Antibody Fv mutations against a bacterial transporter

The target is a bacterial transporter, possibly one domain of it: MSEKQSADPMHGMTLEKILQALVEHFGWPELGRRIAIRCFNHEPSIKSSLVFLRRTPWARSQVEALFVEMKTRPQRPAAKDERPRLFVPKPR

The starting Fv, numbered sequentially along each chain: VH: EVQLVQSGAEVKKPGESLKISCKGSGYTGTLYFMGWVRQMPGKGLEWMGYIILGVSLTRYSEKFKVQVTISADKSISTAYLQWSSLKASDTAMYYCARNQNIPGGSPVYDVWGQGTLVTVSS VL: DIVMTQTPLSLSVTPGQPASISCRSSQSLVDDFGDTYLHWYLQKPGQSPQLLIYEASNRASGVPDRFSGSGSGTDFTLKISRVEAEDVGVYYCMQNFGESWTFGQGTKVEIK

Here is the predicted structure of the unmutated complex.
Amino acid sequence: MSEKQSADPMHGMTLEKILQALVEHFGWPELGRRIAIRCFNHEPSIKSSLVFLRRTPWARSQVEALFVEMKTRPQRPAAKDERPRLFVPKPR
Amino acid sequence: EVQLVQSGAEVKKPGESLKISCKGSGYTGTLYFMGWVRQMPGKGLEWMGYIILGVSLTRYSEKFKVQVTISADKSISTAYLQWSSLKASDTAMYYCARNQNIPGGSPVYDVWGQGTLVTVSS
Amino acid sequence: DIVMTQTPLSLSVTPGQPASISCRSSQSLVDDFGDTYLHWYLQKPGQSPQLLIYEASNRASGVPDRFSGSGSGTDFTLKISRVEAEDVGVYYCMQNFGESWTFGQGTKVEIK
Repeated sequence: MSEKQSADPMHGMTLEKILQALVEHFGWPELGRRIAIRCFNHEPSIKSSLVFLRRTPWARSQVEALFVEMKTRPQRPAAKDERPRLFVPKPR
Repeated sequence: EVQLVQSGAEVKKPGESLKISCKGSGYTGTLYFMGWVRQMPGKGLEWMGYIILGVSLTRYSEKFKVQVTISADKSISTAYLQWSSLKASDTAMYYCARNQNIPGGSPVYDVWGQGTLVTVSS
Repeated sequence: DIVMTQTPLSLSVTPGQPASISCRSSQSLVDDFGDTYLHWYLQKPGQSPQLLIYEASNRASGVPDRFSGSGSGTDFTLKISRVEAEDVGVYYCMQNFGESWTFGQGTKVEIK
């Protein structure tokens, strides 16, 4: 088995789980912009996308690469959601 | 505009190691897709594999997966092709090429490096 | 691996005459969306390969309209309507459908 809980973000991940994570993180419109394939841009769904990805090695590589990038980045790519945060309200 | 510049020609002896490079410039974005293609003297083109530089994710031709290592240094937009022990049969021209997705379609090699001639002789 | 077979392996063409190159794959290159994973490259003498046709029939940027591609499934054709001196070189079909991507053997085009 891996020596430790692997630093490999894809360890223990099925293609379906990878795709689910990407859709949850980016949503279909942004995912289809980052990976410009038909199944992400025309009536997208997890089911239809898995059919294509399981048959298409180059597309699978791109999906896996985006997943690894998402998991290894130091911060989220949601800069527009970075409004001032009131995690600890200022005392008044 | 994207350009791919490869390292210079190499003359080596059997058993020596070698690492040749392909540097991309003009590429935008965080993920860089580069492939390697071999052309033996007087022969056709053979796909070896590709790397996605940003994450160092590779895919190899079955023929080449145990013969070479494809790697990258994202910080300088550079991909590498490496042998641990060269053979005379490794004498060839080696090209790098950029993969680019065409909307609704597969990636294609639309930009090629100038090639690196590797000569391995006793 | 998907085997790509080109015919002929060599052509000698009078300038201004047409040329036709056939490429056959050992299995269909068409996916469930109808997209075709067959591409054509030209390698001019002493140069790197350059993309001519992608997805069987689409000309790459800057490629003259005398080049055309056709076919589907397993049978594909590249045509040059009027061969010019600058068209000399080796033409390769290539598939990127399978686990390993493969080229045809090449067709050398020369001017008579």

All structures and outcomes here are computed predictions, not laboratory measurements.

1. Q: Heavy-chain F33 in CDR-H1 rests against target Q62. What does F33->W do? A: The mutant ranks higher than the start and is carried forward. W33 keeps target Q62 and adds W58 and F87, so the larger ring probably covers more surface. Heavy-chain Y50 also gains contact with target W58, while heavy-chain S106 loses it.

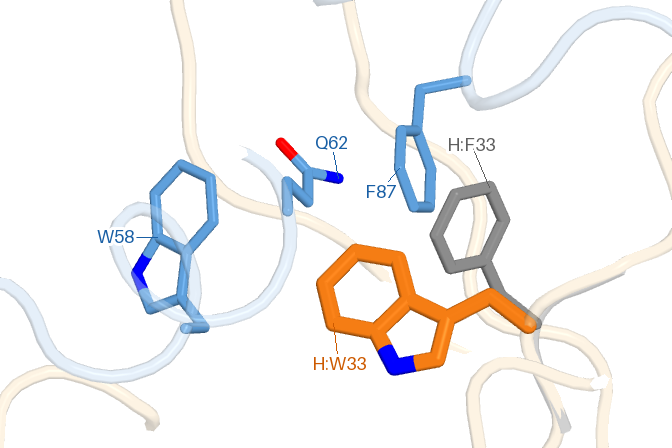
Heavy-chain F33->W, with the old side chain in gray, the new in orange and target W58, Q62 and F87 in blue. Here and below, any dashes link polar atoms that lie close in one sampled model; the description keeps to bonds found in a majority of the models.

2. Q: Neighboring heavy-chain Y32 has no consistent contact with the target. How does Y32->K fare? A: Predicted affinity is about unchanged, and Y32 stays. Lysine finds no steady partner either, suggesting that this side chain contributes little, although the binding pose moves.

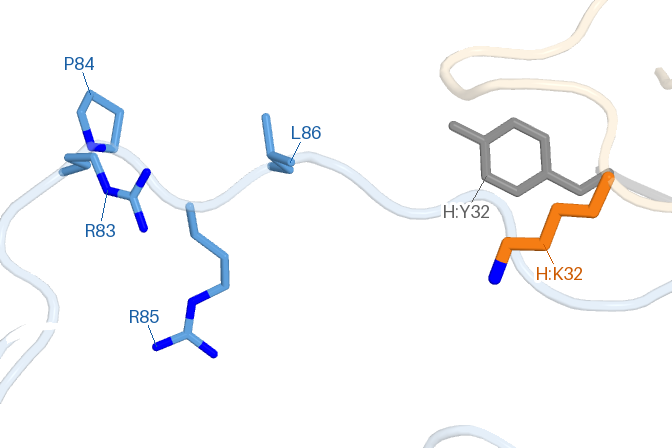
Heavy-chain Y32->K with target R83, P84, R85 and L86.

3. Q: Light-chain D31 in CDR-L1 only grazes target F52. What follows from D31->L? A: The mutation is predicted to impair binding and is dropped. Leucine settles against target F52, but light-chain F33 loses that contact, and heavy-chain contacts with target W58 and A36 also go. The new contact may come at the expense of better ones.

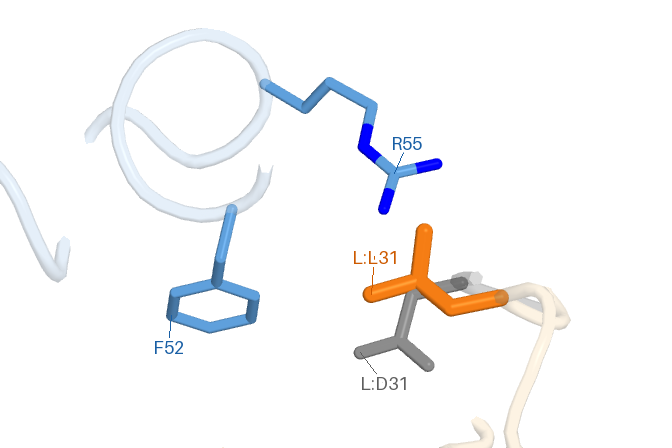
Light-chain D31->L with target F52 and R55.

4. Q: Heavy-chain I52 in CDR-H2 touches target S61, A65 and F87. What happens with I52->F? A: It outperforms the best design so far in silico and takes its place. In a shifted pose, the ring lies against target S61, Q62 and A65, and light-chain E99 gains a salt bridge to target R60. A flat ring plausibly covers this helical surface better than a branched chain.

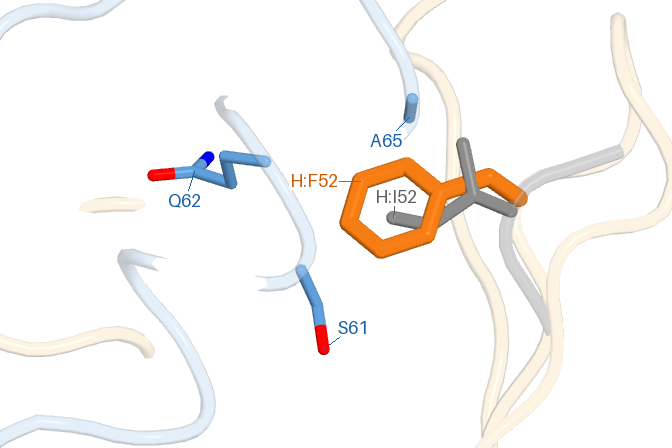
Heavy-chain I52->F with target S61, Q62 and A65.

5. Q: Heavy-chain V55 in CDR-H2 sits against target A65, V68 and E69. What is the effect of V55->N? A: Predicted affinity decreases sharply, so valine stays. Asparagine keeps target A65 and V68 but loses E69, the pose moves, and the salt bridge to target R60 breaks. A polar amide probably suits this largely nonpolar patch poorly.

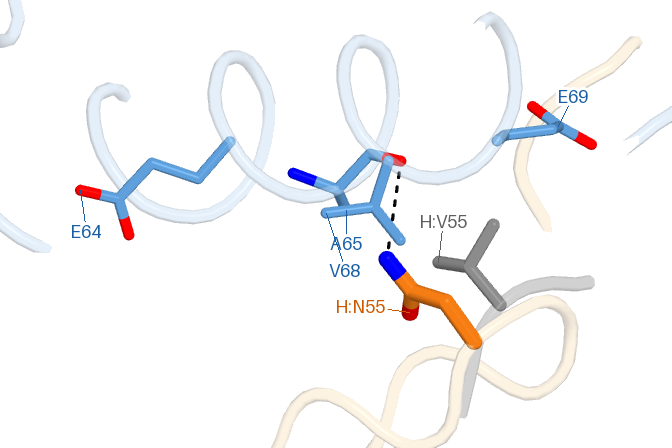
Heavy-chain V55->N with target E64, A65, V68 and E69.

6. Q: Light-chain F33 in CDR-L1 contacts target R38 and F52. How does F33->W compare? A: It ranks about level with the best design so far and is not adopted. Tryptophan holds both contacts and adds target V51, but the extra surface seems to offer little.

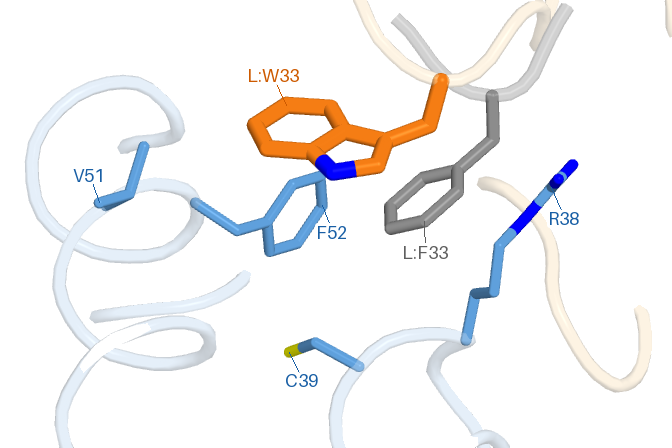
Light-chain F33->W with target R38, C39, V51 and F52.

7. Q: What about V55->I, at the heavy-chain valine touching target A65, V68 and E69? A: This mutant ranks lower and is set aside. Isoleucine loses target E69, while heavy-chain Y50, F52 and L57 lose packing against target S61, A65 and E64, respectively. Its extra carbon may nudge the loop off the helix, so size appears to matter as well as polarity.

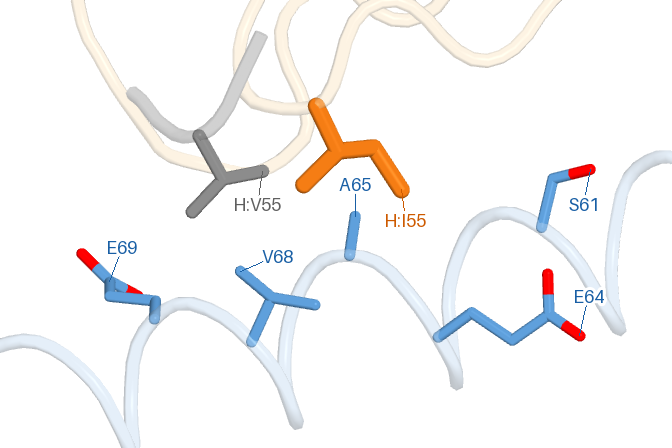
Heavy-chain V55->I with target S61, E64, A65, V68 and E69.

8. Q: Light-chain D32 in CDR-L1 forms a salt bridge with target R55. What does D32->E do? A: The mutation is predicted to be tolerated without gain, and D32 remains. The longer acid keeps the bridge, so either length appears workable, though light-chain E99 loses its pairing with target R60.

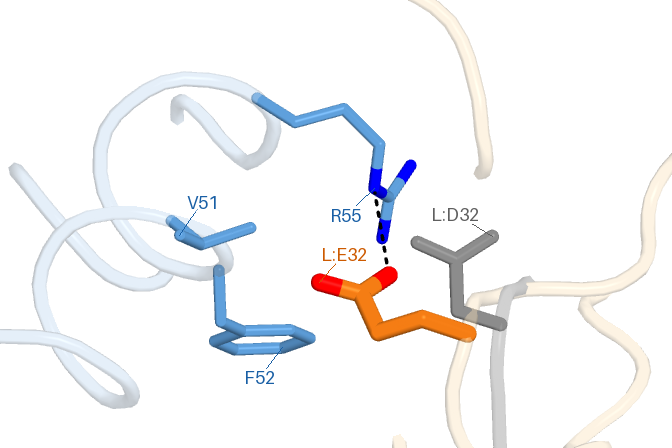
Light-chain D32->E with target V51, F52 and R55.

9. Q: Heavy-chain W33 lies against target W58 and Q62. How does W33->Y fare? A: It is predicted to be severely damaging, and tryptophan is retained. Tyrosine hydrogen-bonds to target Q62 but gives up both packing contacts. The pose shifts, bringing heavy-chain R59 near the like charge of target R60. One hydrogen bond apparently cannot replace the broad indole ring.

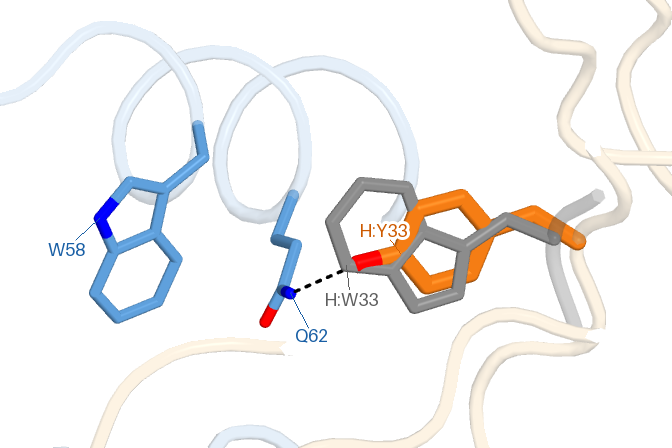
Heavy-chain W33->Y with target W58 and Q62.

10. Q: Heavy-chain R59 in CDR-H2 leans on target P57. What comes of R59->K? A: The mutant ranks far lower and is discarded. Lysine makes no lasting contact, the pose changes, and heavy-chain W33 parts from target W58. Since the charge is conserved, arginine's reach and flat guanidinium group are probably what count.

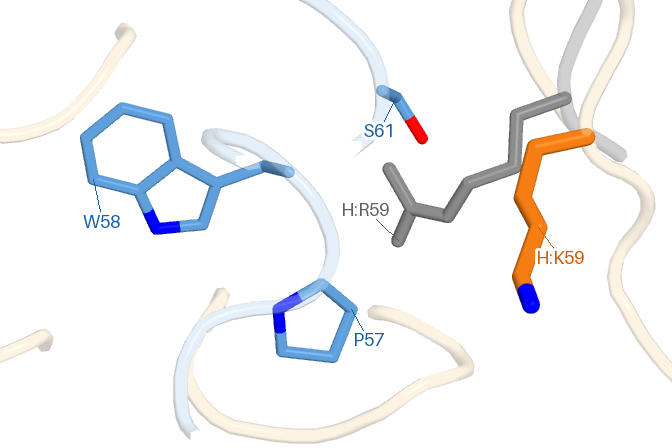
Heavy-chain R59->K with target P57, W58 and S61.

11. Q: Heavy-chain S106 in CDR-H3 just brushes target W58. What happens with S106->A? A: Predicted affinity holds about steady, and serine stays. Alanine makes the same marginal contact, suggesting that the hydroxyl is dispensable.

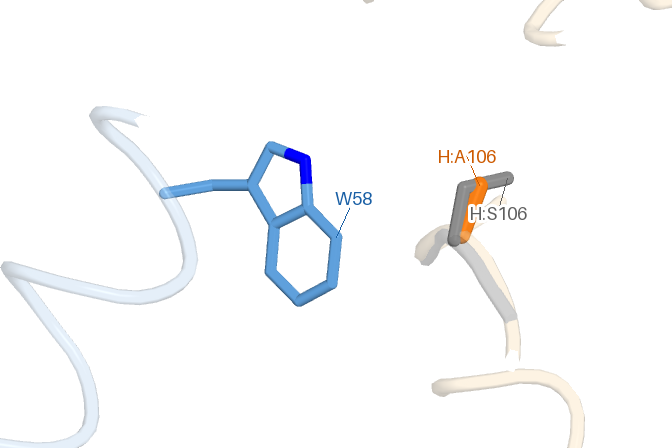
Heavy-chain S106->A with target W58.

12. Q: Heavy-chain G104 in CDR-H3 shares a backbone-to-backbone hydrogen bond with target A36. What does G104->F do? A: It is predicted to improve binding and joins the best design so far. F104 packs against target A36, I37 and N41, and a backbone hydrogen bond with target R38 replaces the old one. The ring likely buries surface that glycine leaves exposed.

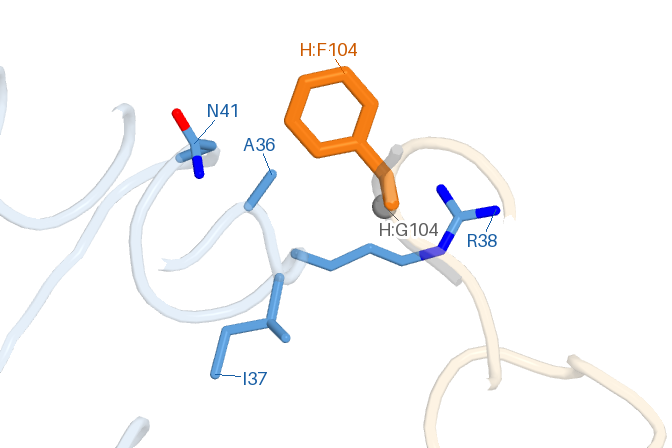
Heavy-chain G104->F with target A36, I37, R38 and N41.

13. Q: Light-chain F33 now touches target R38, C39 and F52. How does F33->Y compare? A: The two perform about equally in silico, so phenylalanine is kept. Tyrosine makes the same contacts. Taken with the tryptophan mutant, this suggests that any of the three rings serves.

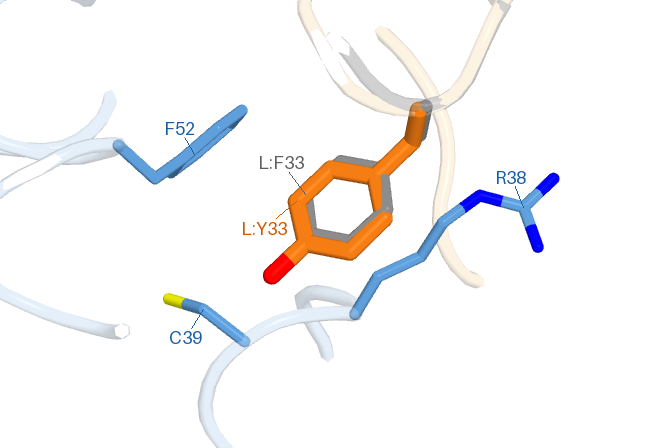
Light-chain F33->Y with target R38, C39 and F52.

14. Q: Heavy-chain F52 covers target S61, Q62 and A65. What follows from the reversion F52->I? A: Predicted affinity decreases, and the ring stays. Isoleucine misses target Q62, and heavy-chain T30 and L31 lose contacts too. Phenylalanine may therefore also help seat the adjacent CDR-H1.

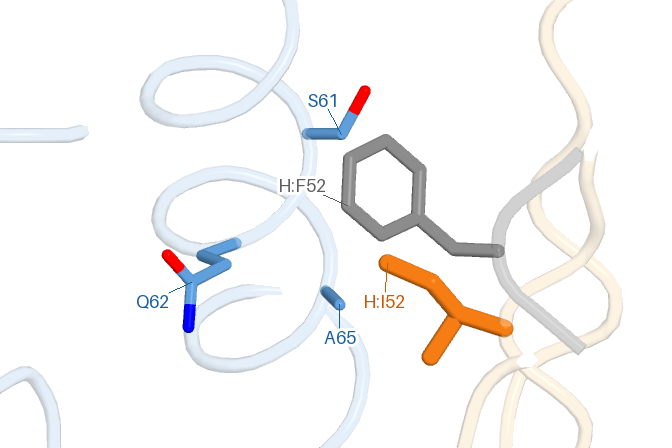
Heavy-chain F52->I with target S61, Q62 and A65.

15. Q: Heavy-chain N101 in CDR-H3 hydrogen-bonds to target Q62. What is the effect of N101->Q? A: The mutation is predicted to be roughly neutral and is not carried forward. Glutamine keeps that bond, adds one to the backbone of target A36 and touches target W58. Heavy-chain Y50 loses target W58, perhaps offsetting the gains.

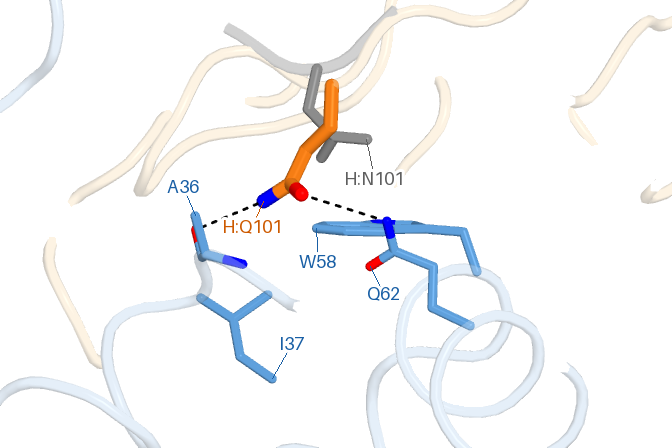
Heavy-chain N101->Q with target A36, I37, W58 and Q62.

16. Q: With heavy-chain F52 resting on target S61, Q62 and A65, how does F52->Y fare? A: It underperforms in silico and is dropped. Tyrosine keeps those contacts and hydrogen-bonds to the backbone of target W58, while heavy-chain Y50 loses contact with that residue. Burying the hydroxyl may cost more than the bond returns.

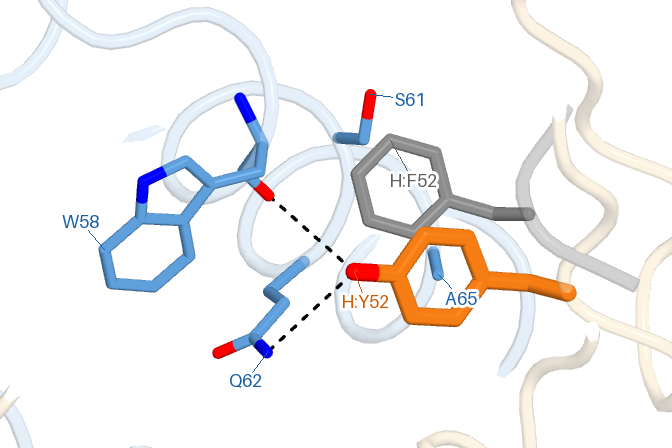
Heavy-chain F52->Y with target W58, S61, Q62 and A65.

17. Q: Light-chain D32 pairs with the positive charge of target R55. What comes of D32->Y? A: The mutant ranks about the same, and aspartate stays. Tyrosine trades the salt bridge for packing against target V51, and heavy-chain contacts appear with target R73 and R83. These gains may balance the lost bridge.

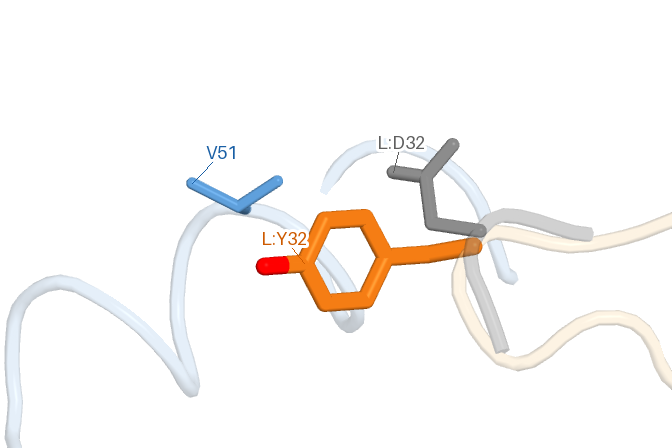
Light-chain D32->Y with target V51.

The best design overall carries heavy-chain F33->W, I52->F and G104->F. It ranks far higher than the start, and its interface is predicted with confidence.

Its sequence: VH: EVQLVQSGAEVKKPGESLKISCKGSGYTGTLYWMGWVRQMPGKGLEWMGYIFLGVSLTRYSEKFKVQVTISADKSISTAYLQWSSLKASDTAMYYCARNQNIPFGSPVYDVWGQGTLVTVSS VL: DIVMTQTPLSLSVTPGQPASISCRSSQSLVDDFGDTYLHWYLQKPGQSPQLLIYEASNRASGVPDRFSGSGSGTDFTLKISRVEAEDVGVYYCMQNFGESWTFGQGTKVEIK

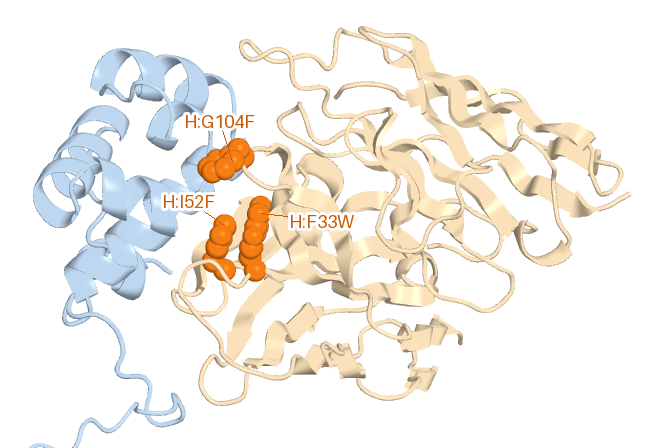
The final complex, with the target in pale blue, the binder in pale orange and side chains that differ from the start as orange spheres.

The predictions favor broad aromatic packing from the heavy chain: tryptophan at 33 against target W58, phenylalanine at 52 across target S61, Q62 and A65, and phenylalanine at 104 against target A36, I37 and N41. They also favor keeping compact, nonpolar heavy-chain V55 by target A65 and V68, and heavy-chain R59 on target P57.

The light chain is more permissive at two sites. Position 33 accepts all three aromatic rings tried beside target R38 and F52. Light-chain D32, D35 and E99 form modelled salt bridges with target R55, R38 and R60, respectively, though position 32 also accepts glutamate or tyrosine.

The predictions disfavor tyrosine at heavy-chain 33 or 52, isoleucine at heavy-chain 52 or 55, asparagine at heavy-chain 55, lysine at heavy-chain 59 and leucine at light-chain 31. On this target, an added hydrogen bond or a conservative-looking swap is not expected to help when it disturbs the surrounding packing.